# Mutating an antibody Fv against bacterial transaldolase

The target is a bacterial transaldolase: MPSPELDRLWGRGHNITAILTLDQVGAVAQAVRNGPASVVSVFAGRIADTGLDPVPIMSEALDILATAPLAELLWASPREVLNIYQADAIGCHIITATNDIIRKLSLSGKDLADYSLETVQMFYDDADRAGYKL

The starting Fv, with heavy (HC) and light (LC) chains each numbered sequentially: VH: EVQLVQSGAEVKKPGESLKISCQAFGYISPYFRIEWIRQMPGQGLEWIGLIYIYFELPNYNENFKGQATLSADKSSSTAYLQWSSLKASDTAMYFCARPGHDPADNRALQYWGQGTMVTVSS VL: DVVMTQTPLSLPVTPGEPASISCTSGQSFVNSNGINRLHWYLQKPGQSPKLLIYKVSNRASGVPDRFSGSGSGTDFTLKISRVEAEDVGVYFCSQKYNGRRTFGQGTKLEIK

Predicted complex (target, then binder):
């Protein structure tokens, strides 16, 4: 679950990771409230994988961690560009982003009608290209 | 069903301390919290702070730090508000409240106690 | 802390007429569509406050459909399509920011 390389990359005192529940966030906040700076990683993407909306859960996690003023919340396991905007909107301190998500940032704000047309053209081109192969 | 029951009215003199309670009944979760709000006569609502009962983790409005102390007894699901060195201007109705169980309701205060009237006069 | 400003502070209304209350946040915390934490409470005379509208526009259980909420960004509105005598009380907007809750000053609705 936690990785030593991820812990070192954050460069802040303690790193607590693999958090999925608000009960776990509360226990961590209690443990670190009077301690050194800490990064608390909640696996929002894995919460979403279970069918739960992670945004309200991450919002409550921020409120719980506000009781420990040196603790910062990390949004872990993002799956899509929308997650970056969601994390920003709730005031989440940190989000990890994969290279794939960073690459897709060029789509941010793209007109959906244009994107729909481009998607249809791409399917047509793919089907046409497949017709050349036997 | 969720219910919040507060301790009875108090009459105090300036300089005395206060300790009032709010006991929760019904659904309890480990991240259960009680928020405290006061209302001076004829005035609006002032948020004092909150406490996560199970973890005994308080957070305060900066304006009340040093005056208000929030504590809890998790075995009885009871939150306490203590107020040091009361002034006449601390005369108010003191409410406890809590959000609904679902974080998706975005922390609306769904349940309110009946209020505890505290009168501070010489 | 975030300042919440309500207008008007006093709202006398003829029964059966519409009413509108504005709430302005001193800081924009524009939620990009996910979560807006603006709530409305009604405190009837002699009672504790009660939740009326949550998340800008959602009516709490038992709240008549003559009540509606709207708004975004820093500006929010509570509307009552036809005021009834039972609607008398003080209306508060509320928002939470950085773990801290604030309330508007309150709007006292009275029957003319």
């Amino acid at each position: 679950m936690p990785s030593p390389e991820l812990d070192r990359l954050w460069g802040r005192g303690h790193n607590i990771t693999a958090i999925l529940t608000l009960d776990q966030v509360g226990a961590v906040a209690q443990a670190v409230r009077n301690g050194p700076a800490s990064v608390v990683s909640v696996f929002a993407g894995r919460i979403a994988d279970t069918g739960l909306d992670p945004v309200p859960i991450m919002s409550e996690a921020l409120d719980i961690l506000a009781t420990a003023p040196l603790a910062e919340l990390l949004w872990a396991s993002p799956r899509e560009v929308l997650n970056i905007y969601q994390a920003d909107a709730i005031g989440c301190h940190i989000i990890t982003a994969t290279n794939d998500i960073i690459r897709k940032l060029s789509l941010s704000g793209k007109d959906l009608a244009d994107y729909s047309l481009e998607t249809v053209q791409m399917f047509y081109d793919d089907a046409d290209r497949a017709g050349y192969k036997l | 069903e969720v219910q919040l029951v507060q301790s009875g009215a108090e009459v105090k003199k300036p300089g005395e301390s206060l300790k009032i309670s709010c006991q929760a009944f019904g659904y309890i979760s480990p991240y259960f919290r009680i928020e405290w709000i006061r209302q001076m006569p004829g005035q609006g609502l002032e948020w004092i702070g909150l406490i996560y009962i199970y973890f005994e983790l308080p957070n305060y409005n900066e304006n009340f730090k040093g005056q208000a102390t929030l504590s809890a007894d998790k075995s009885s699901s009871t939150a306490y508000l203590q107020w040091s060195s009361l002034k006449a201007s601390d005369t108010a109705m003191y409410f406890c409240a809590r959000p609904g169980h679902d974080p998706a309701d975005n922390r609306a205060l769904q349940y309110w106690g009946q209020g505890t009237m505290v009168t501070v006069s010489s | 802390d975030v300042v919440m400003t309500q207008t008007p502070l006093s709202l006398p209304v003829t029964p059966g007429e519409p009413a509108s209350i504005s709430c302005t946040s001193g800081q924009s915390f524009v939620n990009s569509n996910g979560i807006n934490r603006l709530h409305w409470y009604l405190q009837k005379p002699g009672q504790s406050p009660k939740l009326l509208i949550y998340k800008v526009s959602n009516r709490a259980s038992g709240v008549p459909d003559r009540f509606s909420g709207s708004g975004s960004g820093t500006d929010f509105t509570l509307k009552i399509s036809r005021v009834e005598a039972e609607d008398v009380g003080v209306y508060f907007c509320s928002q939470k920011y950085n773990g801290r809750r604030t309330f508007g000053q309150g709007t006292k609705l009275e029957i003319k």

All structures and binding outcomes here come from computation rather than measurement.

## 1. HC Glu56

What happens with leucine in place of HC Glu56, a CDR-H2 residue that only grazes the target's Arg33? The variant ranks about level with the starting design, which remains the reference. Leucine finds no lasting contact, suggesting that this side chain contributes little.

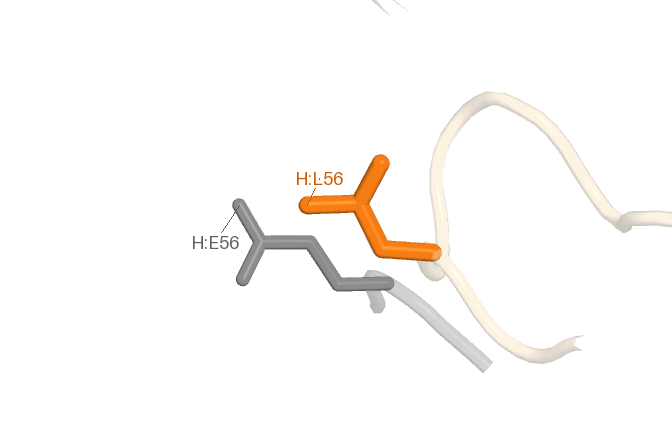
Leucine in place of HC Glu56, with old side chains gray, new ones orange and target residues blue, though none is near enough to appear here. Here and below, any dashes link polar atoms that lie close in one sampled model; only those that persist from model to model count as bonds in the text.

## 2. HC Tyr31

In CDR-H1, HC Tyr31 rests against the target's Leu22. How does valine fare in its place? It scores above the reference and is carried forward. Valine meets both Leu22 and Ile64 on the target, so a compact side chain probably fits this hydrophobic patch better. Elsewhere, the LC Gly99 backbone gains a hydrogen bond to target Asp63.

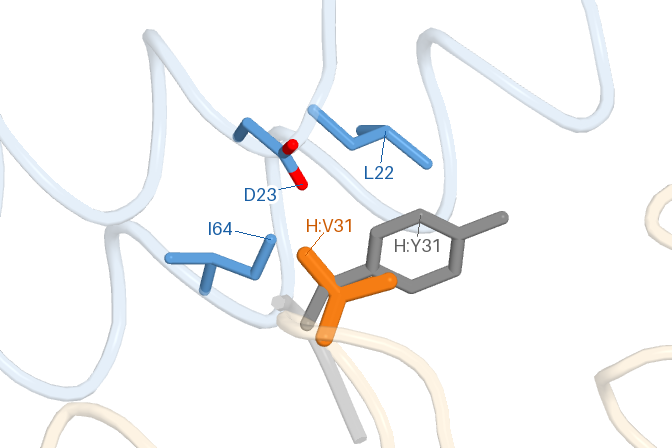
Valine in place of HC Tyr31, beside target Leu22, Asp23 and Ile64.

## 3. HC Tyr52

HC Tyr52, in CDR-H2, hydrogen-bonds to target Glu60 and lies against Glu60, Asp63, Ile64 and Thr67. What does lysine do in its place? The variant ranks far lower. No reliable bound structure emerges, so we can only suspect that a positive charge near these acids cannot replace the ring's packing.

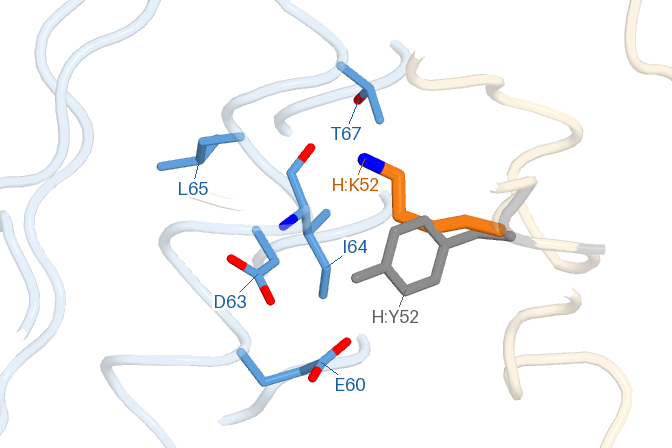
Lysine in place of HC Tyr52, overlaid on the earlier pose near target Glu60, Asp63 and Ile64.

## 4. HC Phe55

What about glutamate in place of HC Phe55, which covers target Asp23, Gly26, Ala27 and Gln30 from CDR-H2? By the score, it is far inferior, and the complex cannot be modelled with confidence. Plausibly, losing a broad nonpolar surface and bringing a negative charge near Asp23 both hurt.

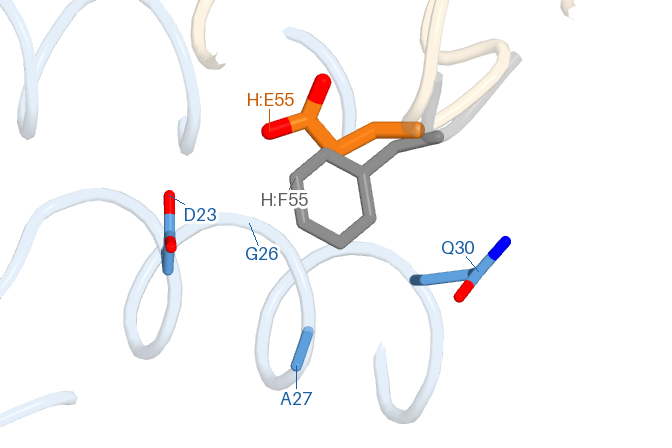
Glutamate in place of HC Phe55, overlaid on the earlier pose near target Asp23, Gly26, Ala27 and Gln30.

## 5. HC Asn106

HC Asn106, in CDR-H3, brushes target Pro56 and Glu60. Does serine in its place matter? The ranking hardly moves, and the reference stands. Serine only skims Glu60, apparently exchanging one marginal contact for another.

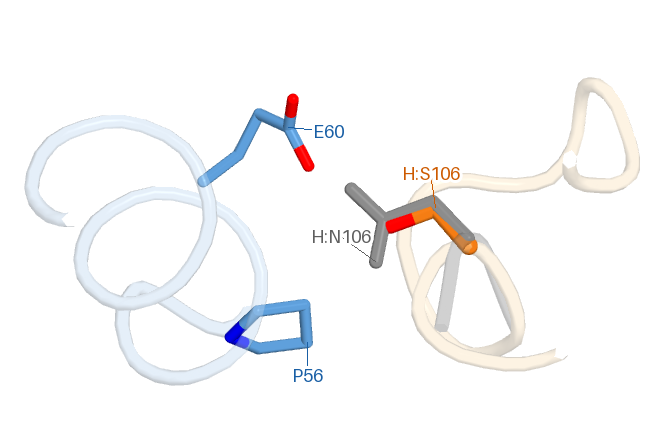
Serine in place of HC Asn106, near target Pro56 and Glu60.

## 6. HC Leu57

HC Leu57, in CDR-H2, nestles among target Ala29, Gln30, Arg33 and Thr67. What follows with asparagine in its place? The variant scores far below the reference. Asparagine hydrogen-bonds to Arg33 and still meets Thr67, but the other packing disappears. The polar bond seems poor compensation for leucine's nonpolar fit.

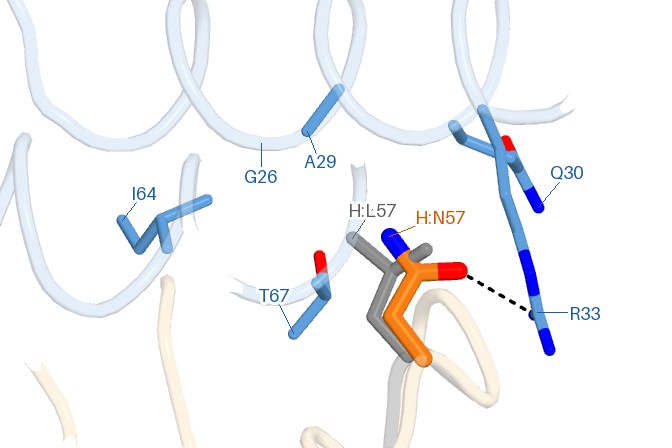
Asparagine in place of HC Leu57, among target Ala29, Gln30, Arg33 and Thr67.

## 7. HC Tyr52

How does leucine do in place of HC Tyr52, which bonds to target Glu60 and leans on Ile64 and its neighbours? It ranks far lower, with no dependable pose to inspect. Hydrophobicity alone appears insufficient here.

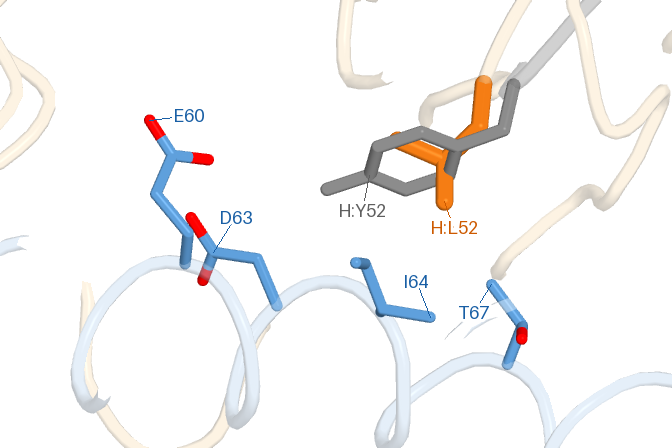
Leucine in place of HC Tyr52, near target Glu60, Asp63, Ile64 and Thr67.

## 8. HC Leu57 and LC Ile35

HC Leu57 contacts target Ala29, Gln30, Arg33 and Thr67, while LC Ile35, in CDR-L1, contacts target Val55 and Ala89. What comes of isoleucine in place of the first and threonine in place of the second? The pair is inferior by the score. The new isoleucine misses Ala29, and threonine holds no steady contact. Lost packing is the likely cost, though neither mutation can be singled out.

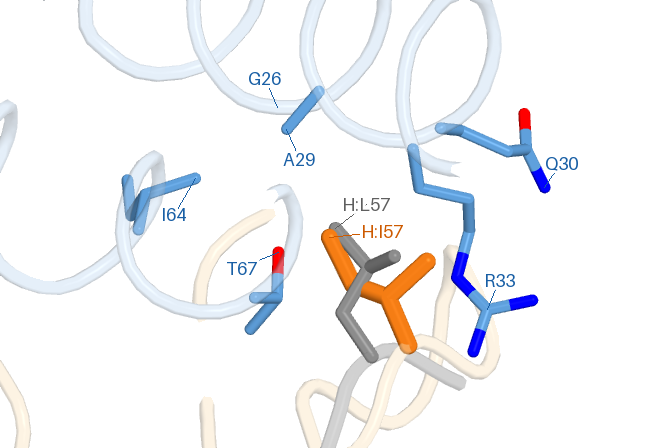
Isoleucine in place of HC Leu57, among target Ala29, Gln30, Arg33 and Thr67.

## 9. HC Arg107

HC Arg107, in CDR-H3, touches target Ser59 and forms a salt bridge with Asp63. Does lysine in its place change anything? The variant ranks higher and becomes the reference. Lysine bridges to both Glu60 and Asp63 on the target and hydrogen-bonds to the side chain and backbone of Ser59. Its compact charged tip probably fits this polar cluster better, outweighing some packing lost elsewhere.

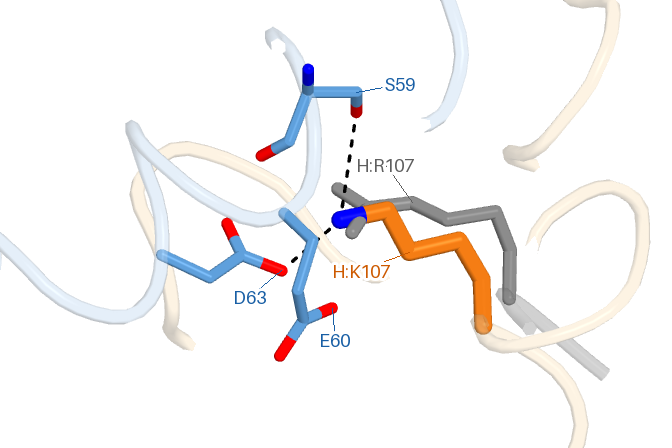
Lysine in place of HC Arg107, facing target Ser59, Glu60 and Asp63.

## 10. HC Phe55

Where would you rank leucine in place of HC Phe55, whose ring lies over target Asp23, Gly26 and Ala27? It scores far below the reference. Leucine keeps a backbone hydrogen bond with target Gln30 but packs only against Gly26. The small glycine and alanine likely leave a shallow helix surface that a flat ring covers better.

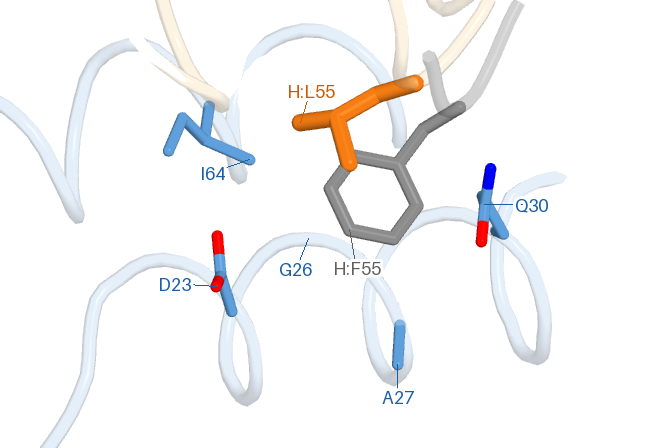
Leucine in place of HC Phe55, beside target Asp23, Gly26, Ala27 and Gln30.

## 11. HC Arg33 and HC Ala104

HC Arg33, in CDR-H1, forms a salt bridge with target Glu60, and HC Ala104, in CDR-H3, just reaches target Pro56. What if we put phenylalanine in place of the arginine and tyrosine in place of the alanine? The variant ranks lower. Tyrosine rests on Pro56 and hydrogen-bonds to target Asp53, but phenylalanine scarcely meets Glu60, and LC Lys96 loses its bridge to target Asp63. The lost charge pairs may outweigh the gains, although the mutations are not tested separately.

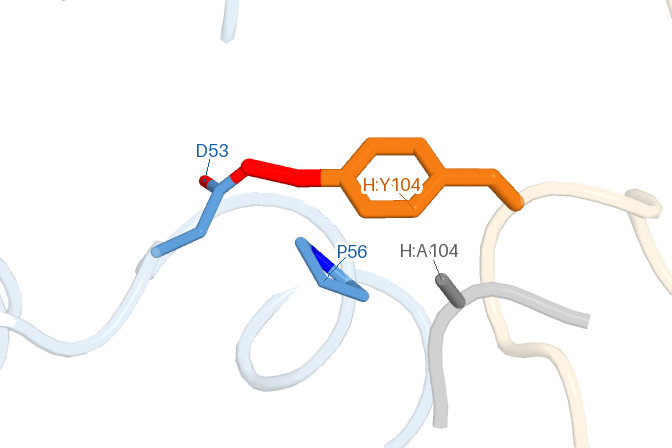
Tyrosine in place of HC Ala104, near target Asp53 and Pro56.

## 12. HC Pro30 and HC Phe55

HC Pro30, in CDR-H1, grazes target Asp23, while HC Phe55 covers target Asp23, Gly26 and Ala27. What happens with arginine in place of the proline and tyrosine in place of the phenylalanine? The pair is superior by the score, and both mutations enter the reference. Arginine forms a salt bridge with Asp23. Tyrosine keeps a ring over Gly26 and Ala27 and hydrogen-bonds to the side chain and backbone of Asp23. Engaging this acid probably helps, but either mutation or both could be responsible.

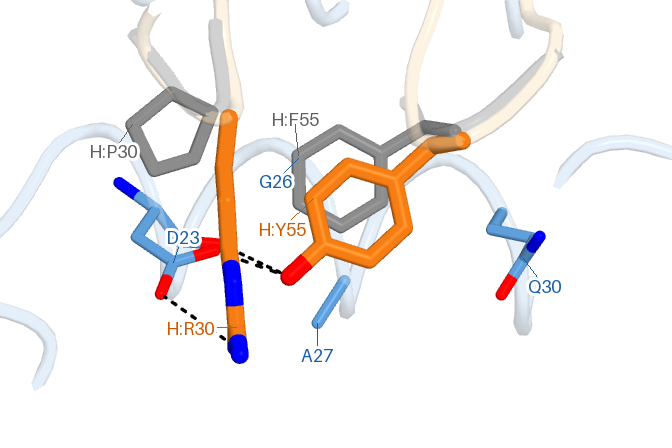
Arginine in place of HC Pro30 and tyrosine in place of HC Phe55, with target Asp23, Gly26, Ala27 and Gln30.

## 13. HC Val31 and HC Leu57

HC Val31 sits against target Leu22 and Ile64, and HC Leu57 against target Gly26, Ala29, Gln30 and Thr67. How do phenylalanine in place of the valine and methionine in place of the leucine fare? Together they score far below the reference. Methionine retains similar packing, but phenylalanine makes only glancing contacts, and HC Arg30 and HC Tyr55 lose their bonds to the target's Asp23 side chain. A ring may be too bulky at HC position 31, consistent with the earlier tyrosine, though methionine could share the blame.

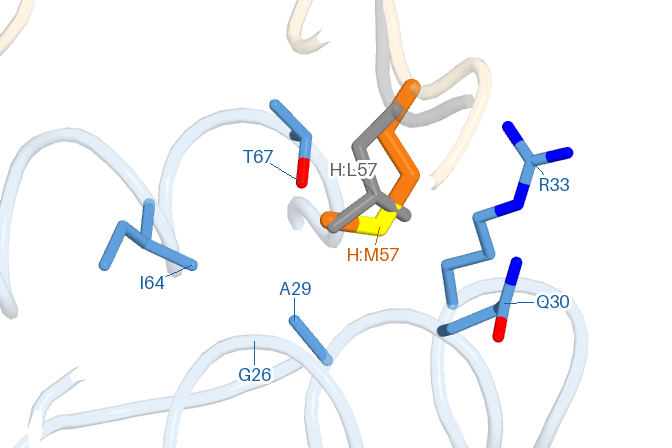
Methionine in place of HC Leu57, among target Ala29, Gln30, Arg33 and Thr67.

## 14. HC Tyr52

In the present reference, HC Tyr52 still bonds to target Glu60 and touches Ile64 and Thr67. What does leucine in its place do in this setting? It is again far inferior by the score. Leucine reaches only Ile64, and HC Arg30 loses its salt bridge to target Asp23, suggesting that the tyrosine also helps seat the neighbouring loop.

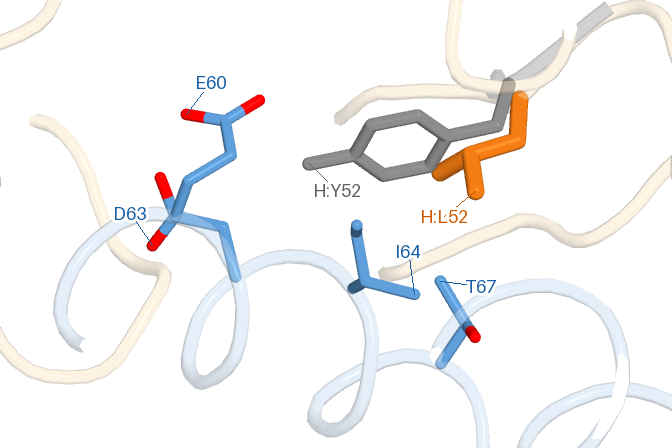
Leucine in place of HC Tyr52, beside target Glu60, Ile64 and Thr67.

## 15. HC Ala104

What about threonine in place of HC Ala104, which now rests on target Pro56? The two designs score about alike, so alanine stays. Threonine only brushes Pro56, while HC Asn106 gains packing against target Glu60, and these small shifts may cancel.

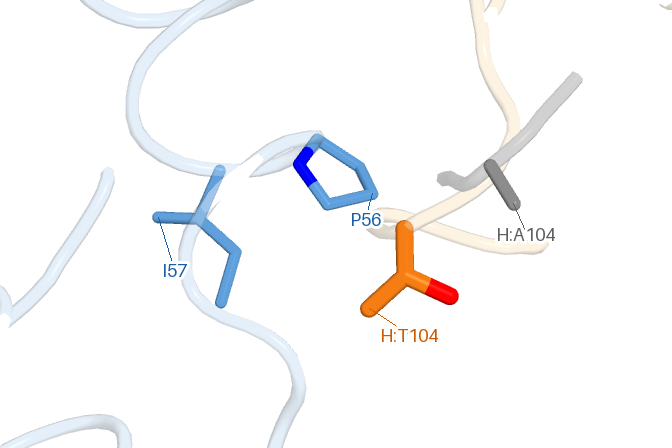
Threonine in place of HC Ala104, near target Pro56 and Ile57.

## 16. HC Tyr52

How does valine serve in place of HC Tyr52, the partner of target Glu60, Ile64 and Thr67? The variant ranks far lower. Valine hardly reaches Thr67, and HC Lys107 loses its bridge to Glu60. This side chain is probably too short to span the site.

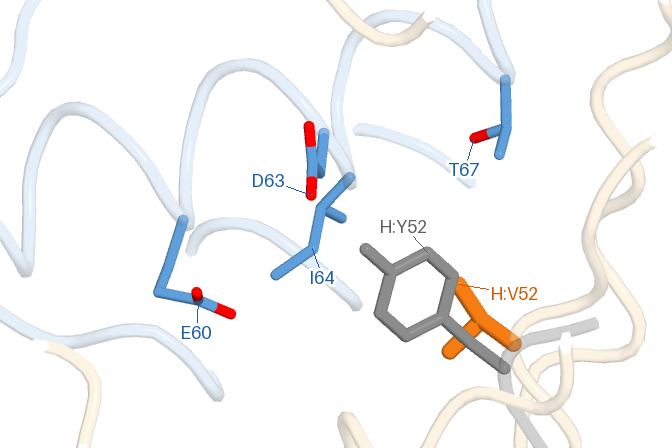
Valine in place of HC Tyr52, facing target Glu60, Ile64 and Thr67.

## 17. HC Tyr52

Would a long, flexible methionine in place of HC Tyr52 suit the tyrosine's partners, target Glu60, Ile64 and Thr67? It scores far below the reference. Methionine contacts only Ile64, and HC Arg30 and HC Tyr55 lose their polar bonds to target Asp23. Length apparently cannot stand in for a rigid ring bearing a hydroxyl.

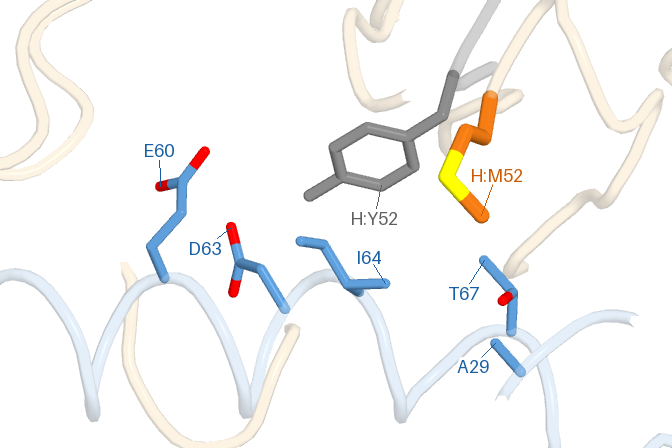
Methionine in place of HC Tyr52, near target Glu60, Ile64 and Thr67.

## What does this target want?

The best design, from variant 12, has this sequence: VH: EVQLVQSGAEVKKPGESLKISCQAFGYISRVFRIEWIRQMPGQGLEWIGLIYIYYELPNYNENFKGQATLSADKSSSTAYLQWSSLKASDTAMYFCARPGHDPADNKALQYWGQGTMVTVSS VL: DVVMTQTPLSLPVTPGEPASISCTSGQSFVNSNGINRLHWYLQKPGQSPKLLIYKVSNRASGVPDRFSGSGSGTDFTLKISRVEAEDVGVYFCSQKYNGRRTFGQGTKLEIK

It carries HC Arg30, Val31, Tyr55 and Lys107, and ranks far higher than the start in predicted binding, with a confidently modelled interface.

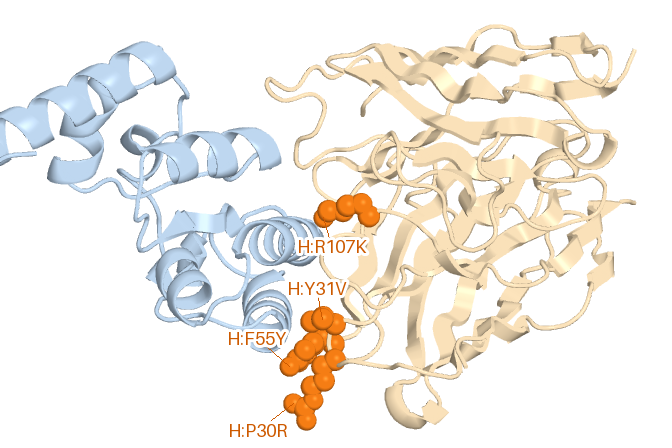
The final complex, with the target pale blue, the binder pale orange and side chains that differ from the start as orange spheres.

The predictions favor a binder that pairs with the target's acids while fitting closely against its helices. Target Glu60 and Asp63 are met by the positive charges of HC Arg33, LC Lys96 and HC Lys107, with lysine preferred to arginine at that last position. Target Asp23 is met by HC Arg30 and HC Tyr55, favored as a pair.

For packing, the predictions favor tyrosine at HC 52, an aromatic ring at HC 55, leucine at HC 57 and a compact valine at HC 31. They argue against nonaromatic replacements at HC 52 or 55, a polar asparagine at HC 57, and probably bulky rings at HC 31. The mutations tried alone at HC 56, 104 and 106 make little difference, and a new hydrogen bond seems a poor trade when it costs established packing or salt bridges.